# Tuning a helical minibinder against a Bacillus DUF2487 protein

The starting design is an 89-residue minibinder with four helices, and it rests mainly helices 1 and 3 against its target, a DUF2487 domain-containing protein from Bacillus. All structures and binding outcomes here are computer predictions rather than measurements.

Target sequence: MIWNGRDARLYQQEKSFIDSAVIPLLPIDFGNEMRRSASQGEYIQLFSSCLEKQFRGRIMLFPAIVYLSQEITDEKSSLLNRWSDLLHEEGFMHLFFITSDANWKSRESQLKGTLIWLPATPMEDMDDSFKYDFIENQVKQYVHKILEKWEKQ

Starting design: MTREERKNARALSLLAESARWAREDVAPEYHAQYDEVIRAILAARDEDPSRESLLDAMHLYFAALADSLGEDQGWDSQEEYAKARKKIN

Modelled complex:
């Protein structure tokens, strides 16, 4: 399921089957880092979309949480944990935060959820056939991490 | 240079850039491996931007990524990391 009005209506009927949330985390940078920042956002959203399609019967893909890159602090971790608390209360038992922002790697133990970190790839002007082959291969690297979290439940 | 070769050369340039970004964010012990991958990608772009070279470059990049992910991504066990590595190879 994705975050739109039709899927949200269906979710109210299917809550017992949709037990996992996928939440992209997108840092924003300006100046010399603007292109890399925009490419990261584009890639992570496309990766998250491909991941949702593979697990469509169990995952709700949420809109990305967008932030200024220089503002990653303990307060941002506390904000994500408030999101985690409300999502758990709603019935999402498994929370997956997906990002290319390496600053989250050092804060993984502070998060109430699973961090999925991957480097981004710039996709502009890349041939569509190769682009989707690339993303599908990268999704395969993370499938077993998700399946394992579901099995430990 | 053909139209297909120009497209593949552009994809190889983007893949090299991806490898540079990944290098910045992984443990220093993997930097030499990424440096070799970047050199191979750029050599393919400049000397033979075929689809075969592009796919080979993608597999080289994913091998380096899988090696560095085992340390940085927090895999639940070394066995799971080894299984993922075999699936890539």
């Amino acid at each position: 399921m994705i975050w739109n009005g039709r899927d949200a209506r269906l979710y109210q009927q299917e809550k017992s089957f949709i037990d996992s949330a996928v939440i992209p985390l997108l840092p924003i940078d300006f100046g010399n880092e603007m292109r890399r920042s925009a490419s990261q956002g584009e890639y992570i959203q496309l990766f998250s979309s491909c991941l949702e399609k593979q697990f469509r019967g169990r995952i709700m893909l949420f809109p990305a949480i967008v932030y200024l890159s220089q503002e990653i602090t303990d307060e941002k971790s506390s904000l994500l944990n408030r999101w985690s608390d409300l999502l758990h209360e709603e019935g999402f038992m498994h929370l997956f935060f997906i990002t290319s922002d390496a600053n989250w790697k050092s804060r993984e133990s502070q998060l109430k959820g699973t961090l999925i970190w991957l480097p981004a790839t710039p996709m502009e002007d890349m041939d569509d056939s190769f682009k989707y082959d690339f993303i599908e291969n990268q999704v395969k690297q993370y499938v077993h991490k998700i399946l394992e979290k579901w099995e430990k439940q | 240079m053909t139209r297909e070769e120009r497209k593949n050369a552009r994809a190889l340039s983007l893949l090299a850039e991806s490898a540079r970004w990944a290098r910045e964010d992984v443990a220093p012990e993997y930097h030499a491996q990424y440096d070799e991958v970047i050199r191979a990608i750029l050599a393919a772009r400049d000397e033979d931007p075929s689809r075969e070279s592009l796919l080979d470059a993608m597999h080289l990049y994913f091998a380096a990524l899988a090696d560095s992910l085992g340390e940085d991504q927090g895999w639940d066990s070394q066995e799971e990391y080894a299984k993922a590595r075999k699936k890539i190879n």

Helix 1 follows a long target loop. The binder's L14, W21 and A22 lie against the stretch from P119 to M126, while its S18 hydrogen bonds to the target's A120 and T121. Three acidic binder residues, E17, E24 and D25, form salt bridges with the target's R35 or R36.

Helix 3 covers a neighboring target helix, with the binder's L54, M58, Y61 and F62 gathered around the target's F130 and F134. In the loop that follows, the binder's Q73 reaches the target's W117 and K145. Each trial mutates the running best, initially this design, and is compared with it.

Trial 1. Problem: What happens when A40R/N89D adds charges to binder helix 2 and the end of the chain? Solution: The variant ranks lower, and the starting design stays. Neither position holds a lasting contact with the target before or after mutation, so the interface contacts do not explain the drop.

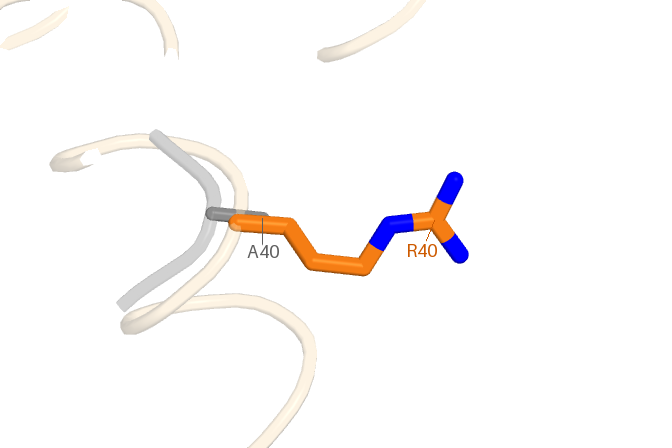
A40R in close-up, with no target residue near enough to draw; in the close-ups, old side chains are gray, new ones orange and target residues blue. The close-ups each come from a single predicted structure, whose polar contacts are dashed; only those that persist from model to model count as bonds in the text.

Trial 2. Problem: How does the binder fare with L15M/Q73F, in helix 1 and the loop after helix 3? Solution: Computed binding goes up, and both mutations enter the running best. Where L15 touches only the target's F134, the longer, more flexible methionine reaches F130 too. F73 gives up glutamine's hydrogen bonds to the target's W117 backbone and K145, and instead lies against Q141 and Y142. Elsewhere, the binder's K7 gains a salt bridge to D127, and its R10 a hydrogen bond to the E124 backbone. Fuller coverage of the target's aromatic rings may be the benefit, though neither mutation can take the credit alone.

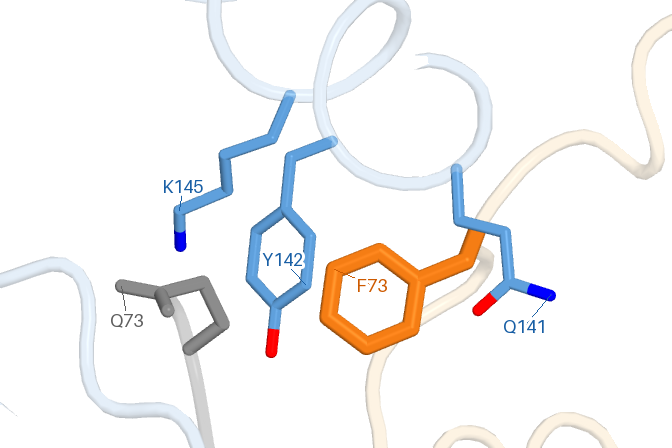
Q73F with target residues Q141, Y142 and K145, the old binder laid onto the new pose.

Trial 3. Problem: What does D25M/A84W do by placing hydrophobic side chains on helices 1 and 4? Solution: It is predicted to destabilize the complex severely and is dropped. The binder's D25 normally pairs with the target's R36 and rests against A102 and W117, whereas A84 only grazes the target's L147. The variant cannot be placed reliably, so its contacts are unknown. Methionine cannot form the salt bridge, a plausible cost, but the bulky tryptophan may also contribute.

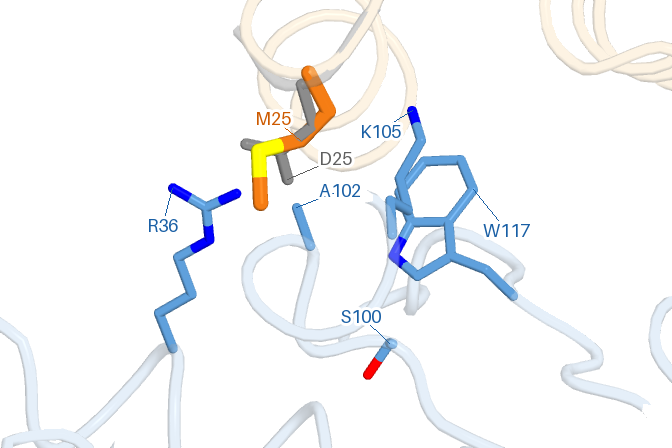
D25M laid onto the earlier design's pose, with target residues R36, S100, A102, K105 and W117.

Trial 4. Problem: And what about D25I/V26K, where helix 1 turns into a loop? Solution: This pair ranks far lower and is discarded, with no trustworthy binding arrangement to inspect. Isoleucine removes the charge that pairs with the target's R36, and lysine replaces a valine that brushes the target's K105. Both changes make the binder more positive beside a positive patch, which could explain the result, although their effects are not separated.

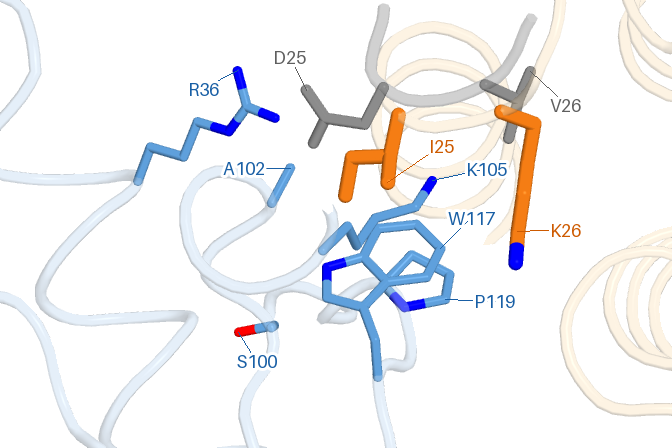
D25I/V26K laid onto the earlier design's pose, with target residues including R36, K105, W117 and P119.

Trial 5. Problem: How does helix 3 respond to F62I? Solution: The variant is predicted to bind much worse, so F62 stays. Phenylalanine spans the target's F134, N137, Q138 and Q141, and isoleucine keeps all of these except F134. The shorter, branched side chain is still hydrophobic, which suggests that the ring's reach and its contact with another aromatic ring are what matter.

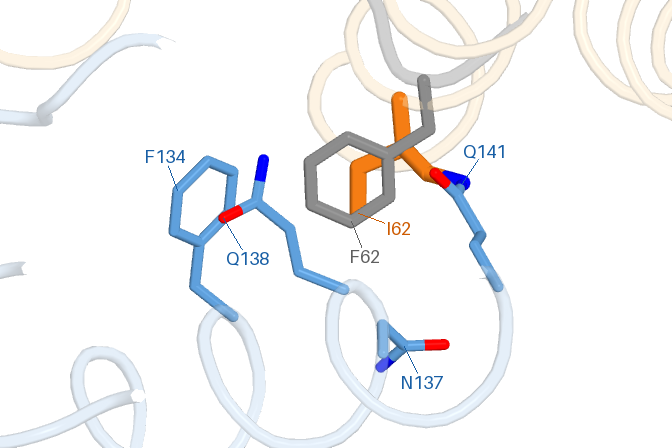
F62I beside target residues F134, N137, Q138 and Q141.

Trial 6. Problem: What is the effect of adding a hydroxyl to helix 4 through A84S? Solution: Computed binding is essentially unchanged, and the running best keeps alanine. Its glancing contact with the target's L147 disappears with serine, as does the contact between the binder's I88 and the target's W150. Neither appears to contribute much.

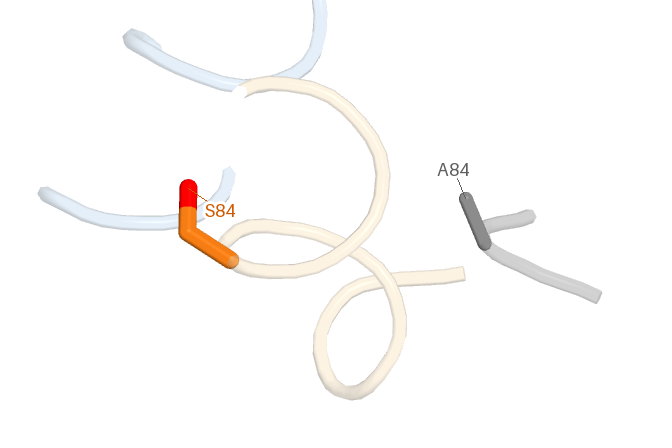
A84S, the old binder laid onto the new pose, with no target residue close enough to draw.

Trial 7. Problem: What follows when L65Y puts an aromatic ring on helix 3? Solution: The design underperforms by a wide margin in silico, and leucine is retained. L65 sits against the target's P119. Tyrosine touches both P119 and W117, but the binder shifts: helix 3 gains contacts with the target's F130 and F134, while helix 1 loses contacts with D127, E124 and F130. The larger side chain probably fits only by displacing other parts of the interface.

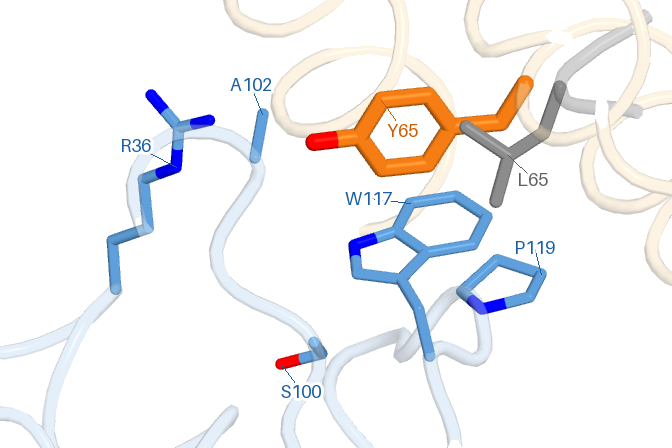
L65Y with target residues including W117 and P119, the old binder laid onto the new pose.

Trial 8. Problem: How does W21F, an exchange of aromatic residues on helix 1, turn out? Solution: Computed binding falls sharply, so the mutation is dropped. The binder's W21 lies against the target's R36, S39, A120 and P122, bridging a helix and the long loop, and also makes a backbone hydrogen bond to R36. The variant yields no dependable pose. Perhaps phenylalanine's single ring is too small to span both surfaces.

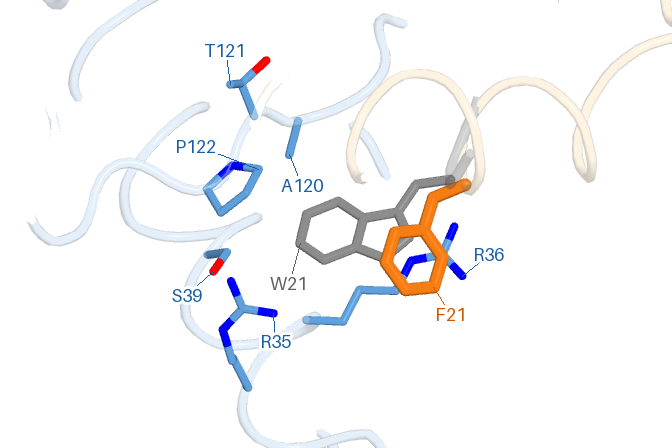
W21F laid onto the earlier design's pose, with target residues R35, R36, S39, A120, T121 and P122.

Trial 9. Problem: What comes of K7R, which swaps one positive side chain for another early in helix 1? Solution: It ranks lower, leaving lysine in place. Both residues touch the target's D127 and form a salt bridge with it, so the local contacts offer no explanation. Farther away, the binder's F73 loses Y142 and its I88 loses W150, but how these changes relate to the mutation is unclear.

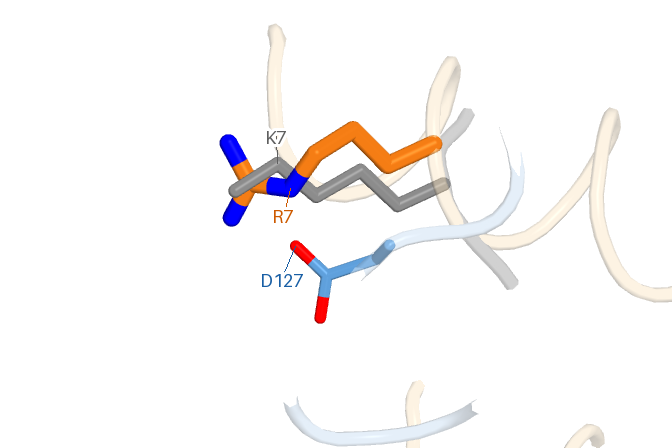
K7R next to target residue D127.

Trial 10. Problem: Where does E17D/R85Q, on helices 1 and 4, leave the design? Solution: It ranks far below the running best and is set aside. Aspartate preserves glutamate's salt bridge to the target's R35 and its contact with P122, while glutamine loses arginine's packing and hydrogen bond with the target's Q54. The binder's W21 also loses A120, though its L14 gains M123. Either the shorter acid or the lost arginine could be responsible.

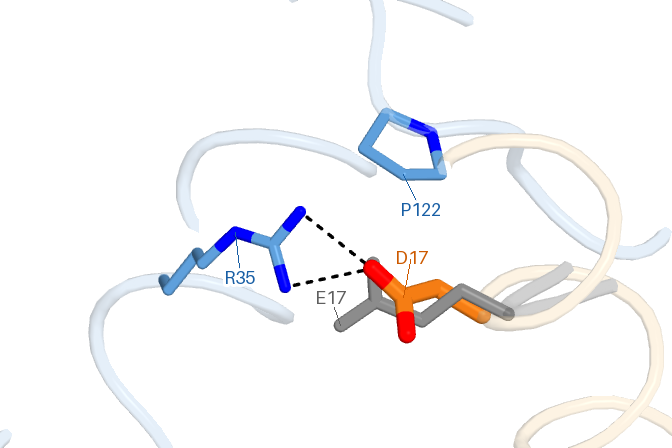
E17D with target residues R35 and P122.

Trial 11. Problem: What does A22S change on helix 1? Solution: It is predicted to destabilize the complex greatly, and alanine stays. The methyl group of A22 rests on the target's P119, whereas serine finds no stable partner. The binder shifts, picking up some contacts but losing those from its R10 to E124, A11 to F130 and L14 to M126. A hydroxyl is probably a poor match for the nonpolar proline ring, which offers it no hydrogen bond.

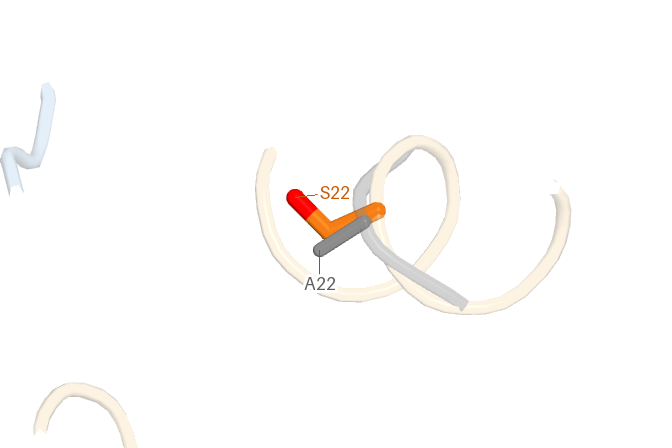
A22S, the old binder laid onto the new pose, with no target residue within drawing range.

Trial 12. Problem: How does W21E fare, placing an acid near the target's arginines? Solution: The variant is predicted to bind worse and is not kept. Glutamate forms a salt bridge with the target's R35 and still touches R36, but loses tryptophan's contacts with S39, A120 and P122. The pose moves, and the binder's R10 loses its salt bridge to D125. The new charge pair may partly offset the missing ring, which would fit a milder decline than with W21F.

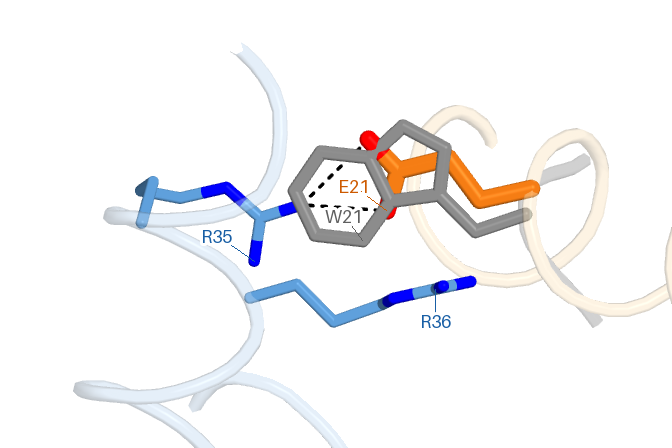
W21E with target residues R35 and R36, the old binder laid onto the new pose.

Trial 13. Problem: What happens when arginine joins that glutamate on helix 1, in M15R/W21E? Solution: Computed binding drops steeply, and the pair is rejected. No reliable pose emerges to show the new contacts. Since W21E alone costs less, M15R appears to add harm in this setting, plausibly by putting a charge where methionine covers the target's hydrophobic F130 and F134.

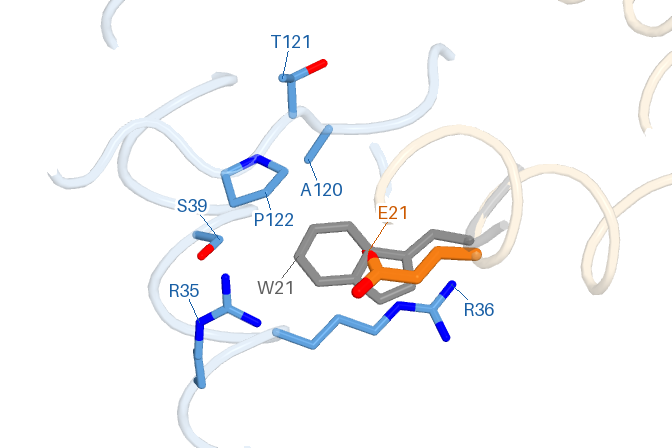
W21E laid onto the earlier design's pose, with target residues R35, R36, S39, A120, T121 and P122.

Trial 14. Problem: What is the result of S18G, which removes a side chain from helix 1? Solution: It outperforms the running best in silico and takes its place. Serine hydrogen bonds to the target's T121 and the backbone of A120, while glycine only skims A120, T121 and P122. Those lost bonds do not explain a gain. One possibility is that glycine lets the helix sit more comfortably against the loop, and that serine's bonds do not repay the cost of taking its hydroxyl out of water.

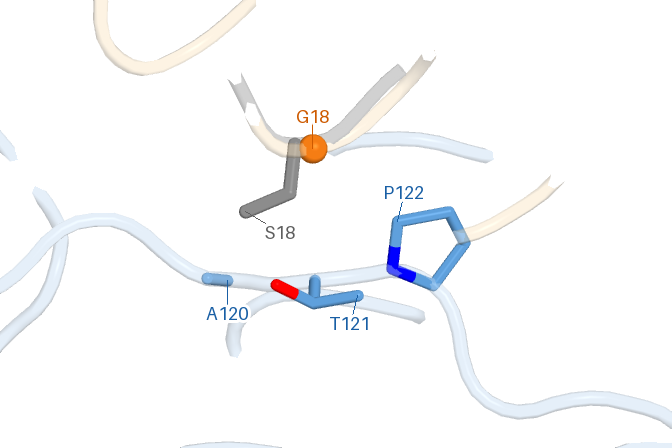
S18G beside target residues A120, T121 and P122.

Trial 15. Problem: How does W75Y affect the loop after helix 3? Solution: The design ranks about level, so W75 remains. Tryptophan has no persistent contact with the target, and tyrosine merely brushes the target's H144. That fits a position at the margin of the interface, where either ring serves.

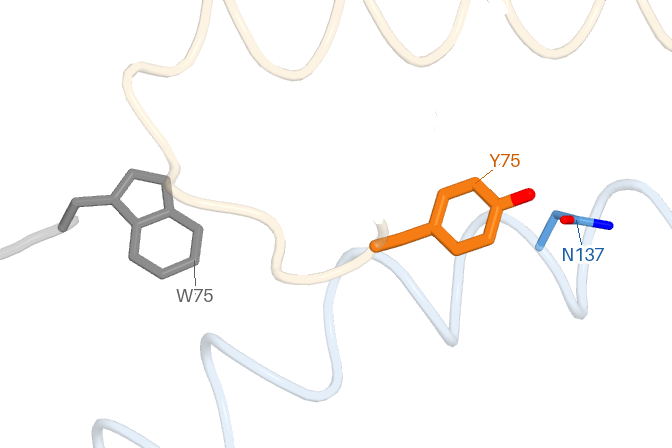
W75Y with target residue N137, the old binder laid onto the new pose.

Trial 16. Problem: What does M15L/L55N do by restoring leucine on helix 1 and adding a polar residue to helix 3? Solution: Computed binding holds roughly steady, and neither mutation is carried forward. L15 keeps the target's F134 but loses F130, which binder position 55 only grazes with either side chain. The binder's K7 also loses its salt bridge to D127, and its R10 the hydrogen bond to E124. Methionine therefore seems dispensable here, although L55N could mask an effect.

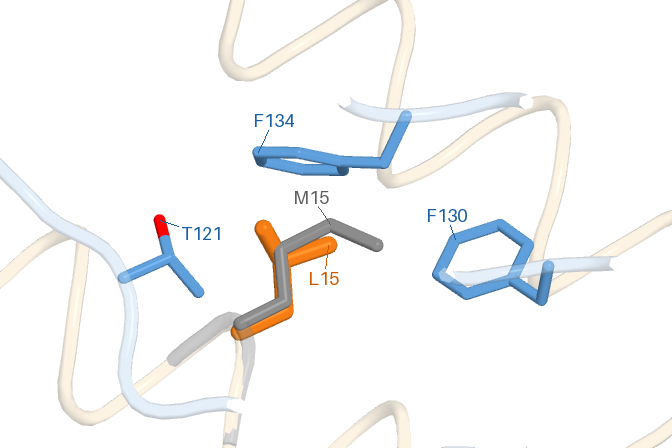
M15L among target residues T121, F130 and F134.

Trial 17. Problem: How does Q33L/A43R on helix 2 compare? Solution: It performs about the same in silico, and the running best stands. Neither position engages the target steadily, before or after. Elsewhere, the binder's D72 gains a salt bridge to the target's K145 but also approaches the like-charged E148, and the binder's R10 loses its bond to E124. These changes may roughly cancel.

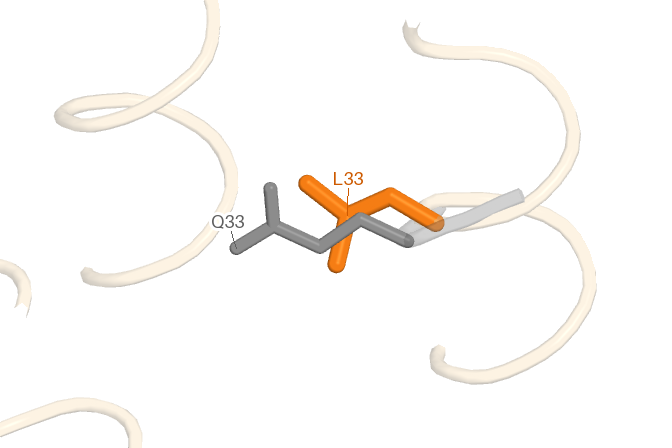
Q33L, with no target residue near enough to be shown.

The overall best design is the one from trial 14, carrying L15M/S18G/Q73F. It ranks far higher than the starting design, and its interface is predicted with confidence.

Final design: MTREERKNARALSLMAEGARWAREDVAPEYHAQYDEVIRAILAARDEDPSRESLLDAMHLYFAALADSLGEDFGWDSQEEYAKARKKIN

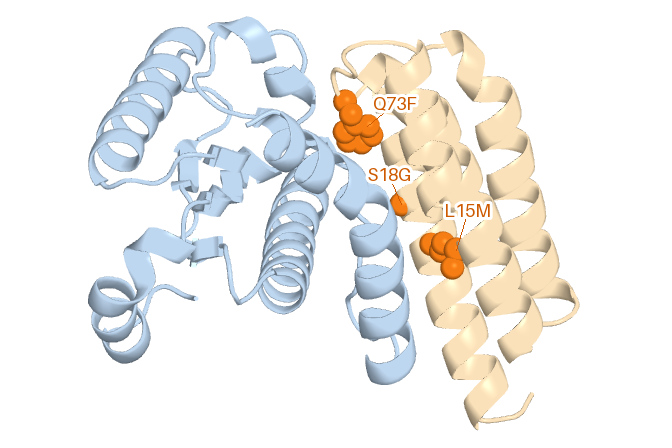
The whole final complex, with the target pale blue, the binder pale orange and the side chains that differ from the start as orange spheres.

The predictions favor a binder whose helix 1 fits closely along the target loop from P119 to D127. That means tryptophan at binder position 21 to bridge loop and helix, a small nonpolar alanine at 22 against P119, and glycine rather than serine at 18. The favored design also matches charges, with its E17, E24 and D25 facing the target's R35 and R36, and its K7 and R10 facing D127 and D125. The case for the binder's acids is less direct, since E17 and D25 change only alongside other mutations and E24 is untested.

Around the target's F130 and F134, the predictions favor hydrophobic cover, especially phenylalanine at binder position 62, accompanied by L54, M58, Y61 and methionine or perhaps leucine at 15. Leucine at 65 suits the target's P119, and the binder's F73, introduced together with M15, adds a ring against Y142.

The changes to avoid, by these predictions, are smaller side chains at binder positions 21 and 62, a hydroxyl at 22, a bulky ring at 65, arginine at 7, and probably a positive charge at 15 or loss of the acid at 25. Even conservative swaps can be costly here, and fit appears to matter more than the number of hydrogen bonds.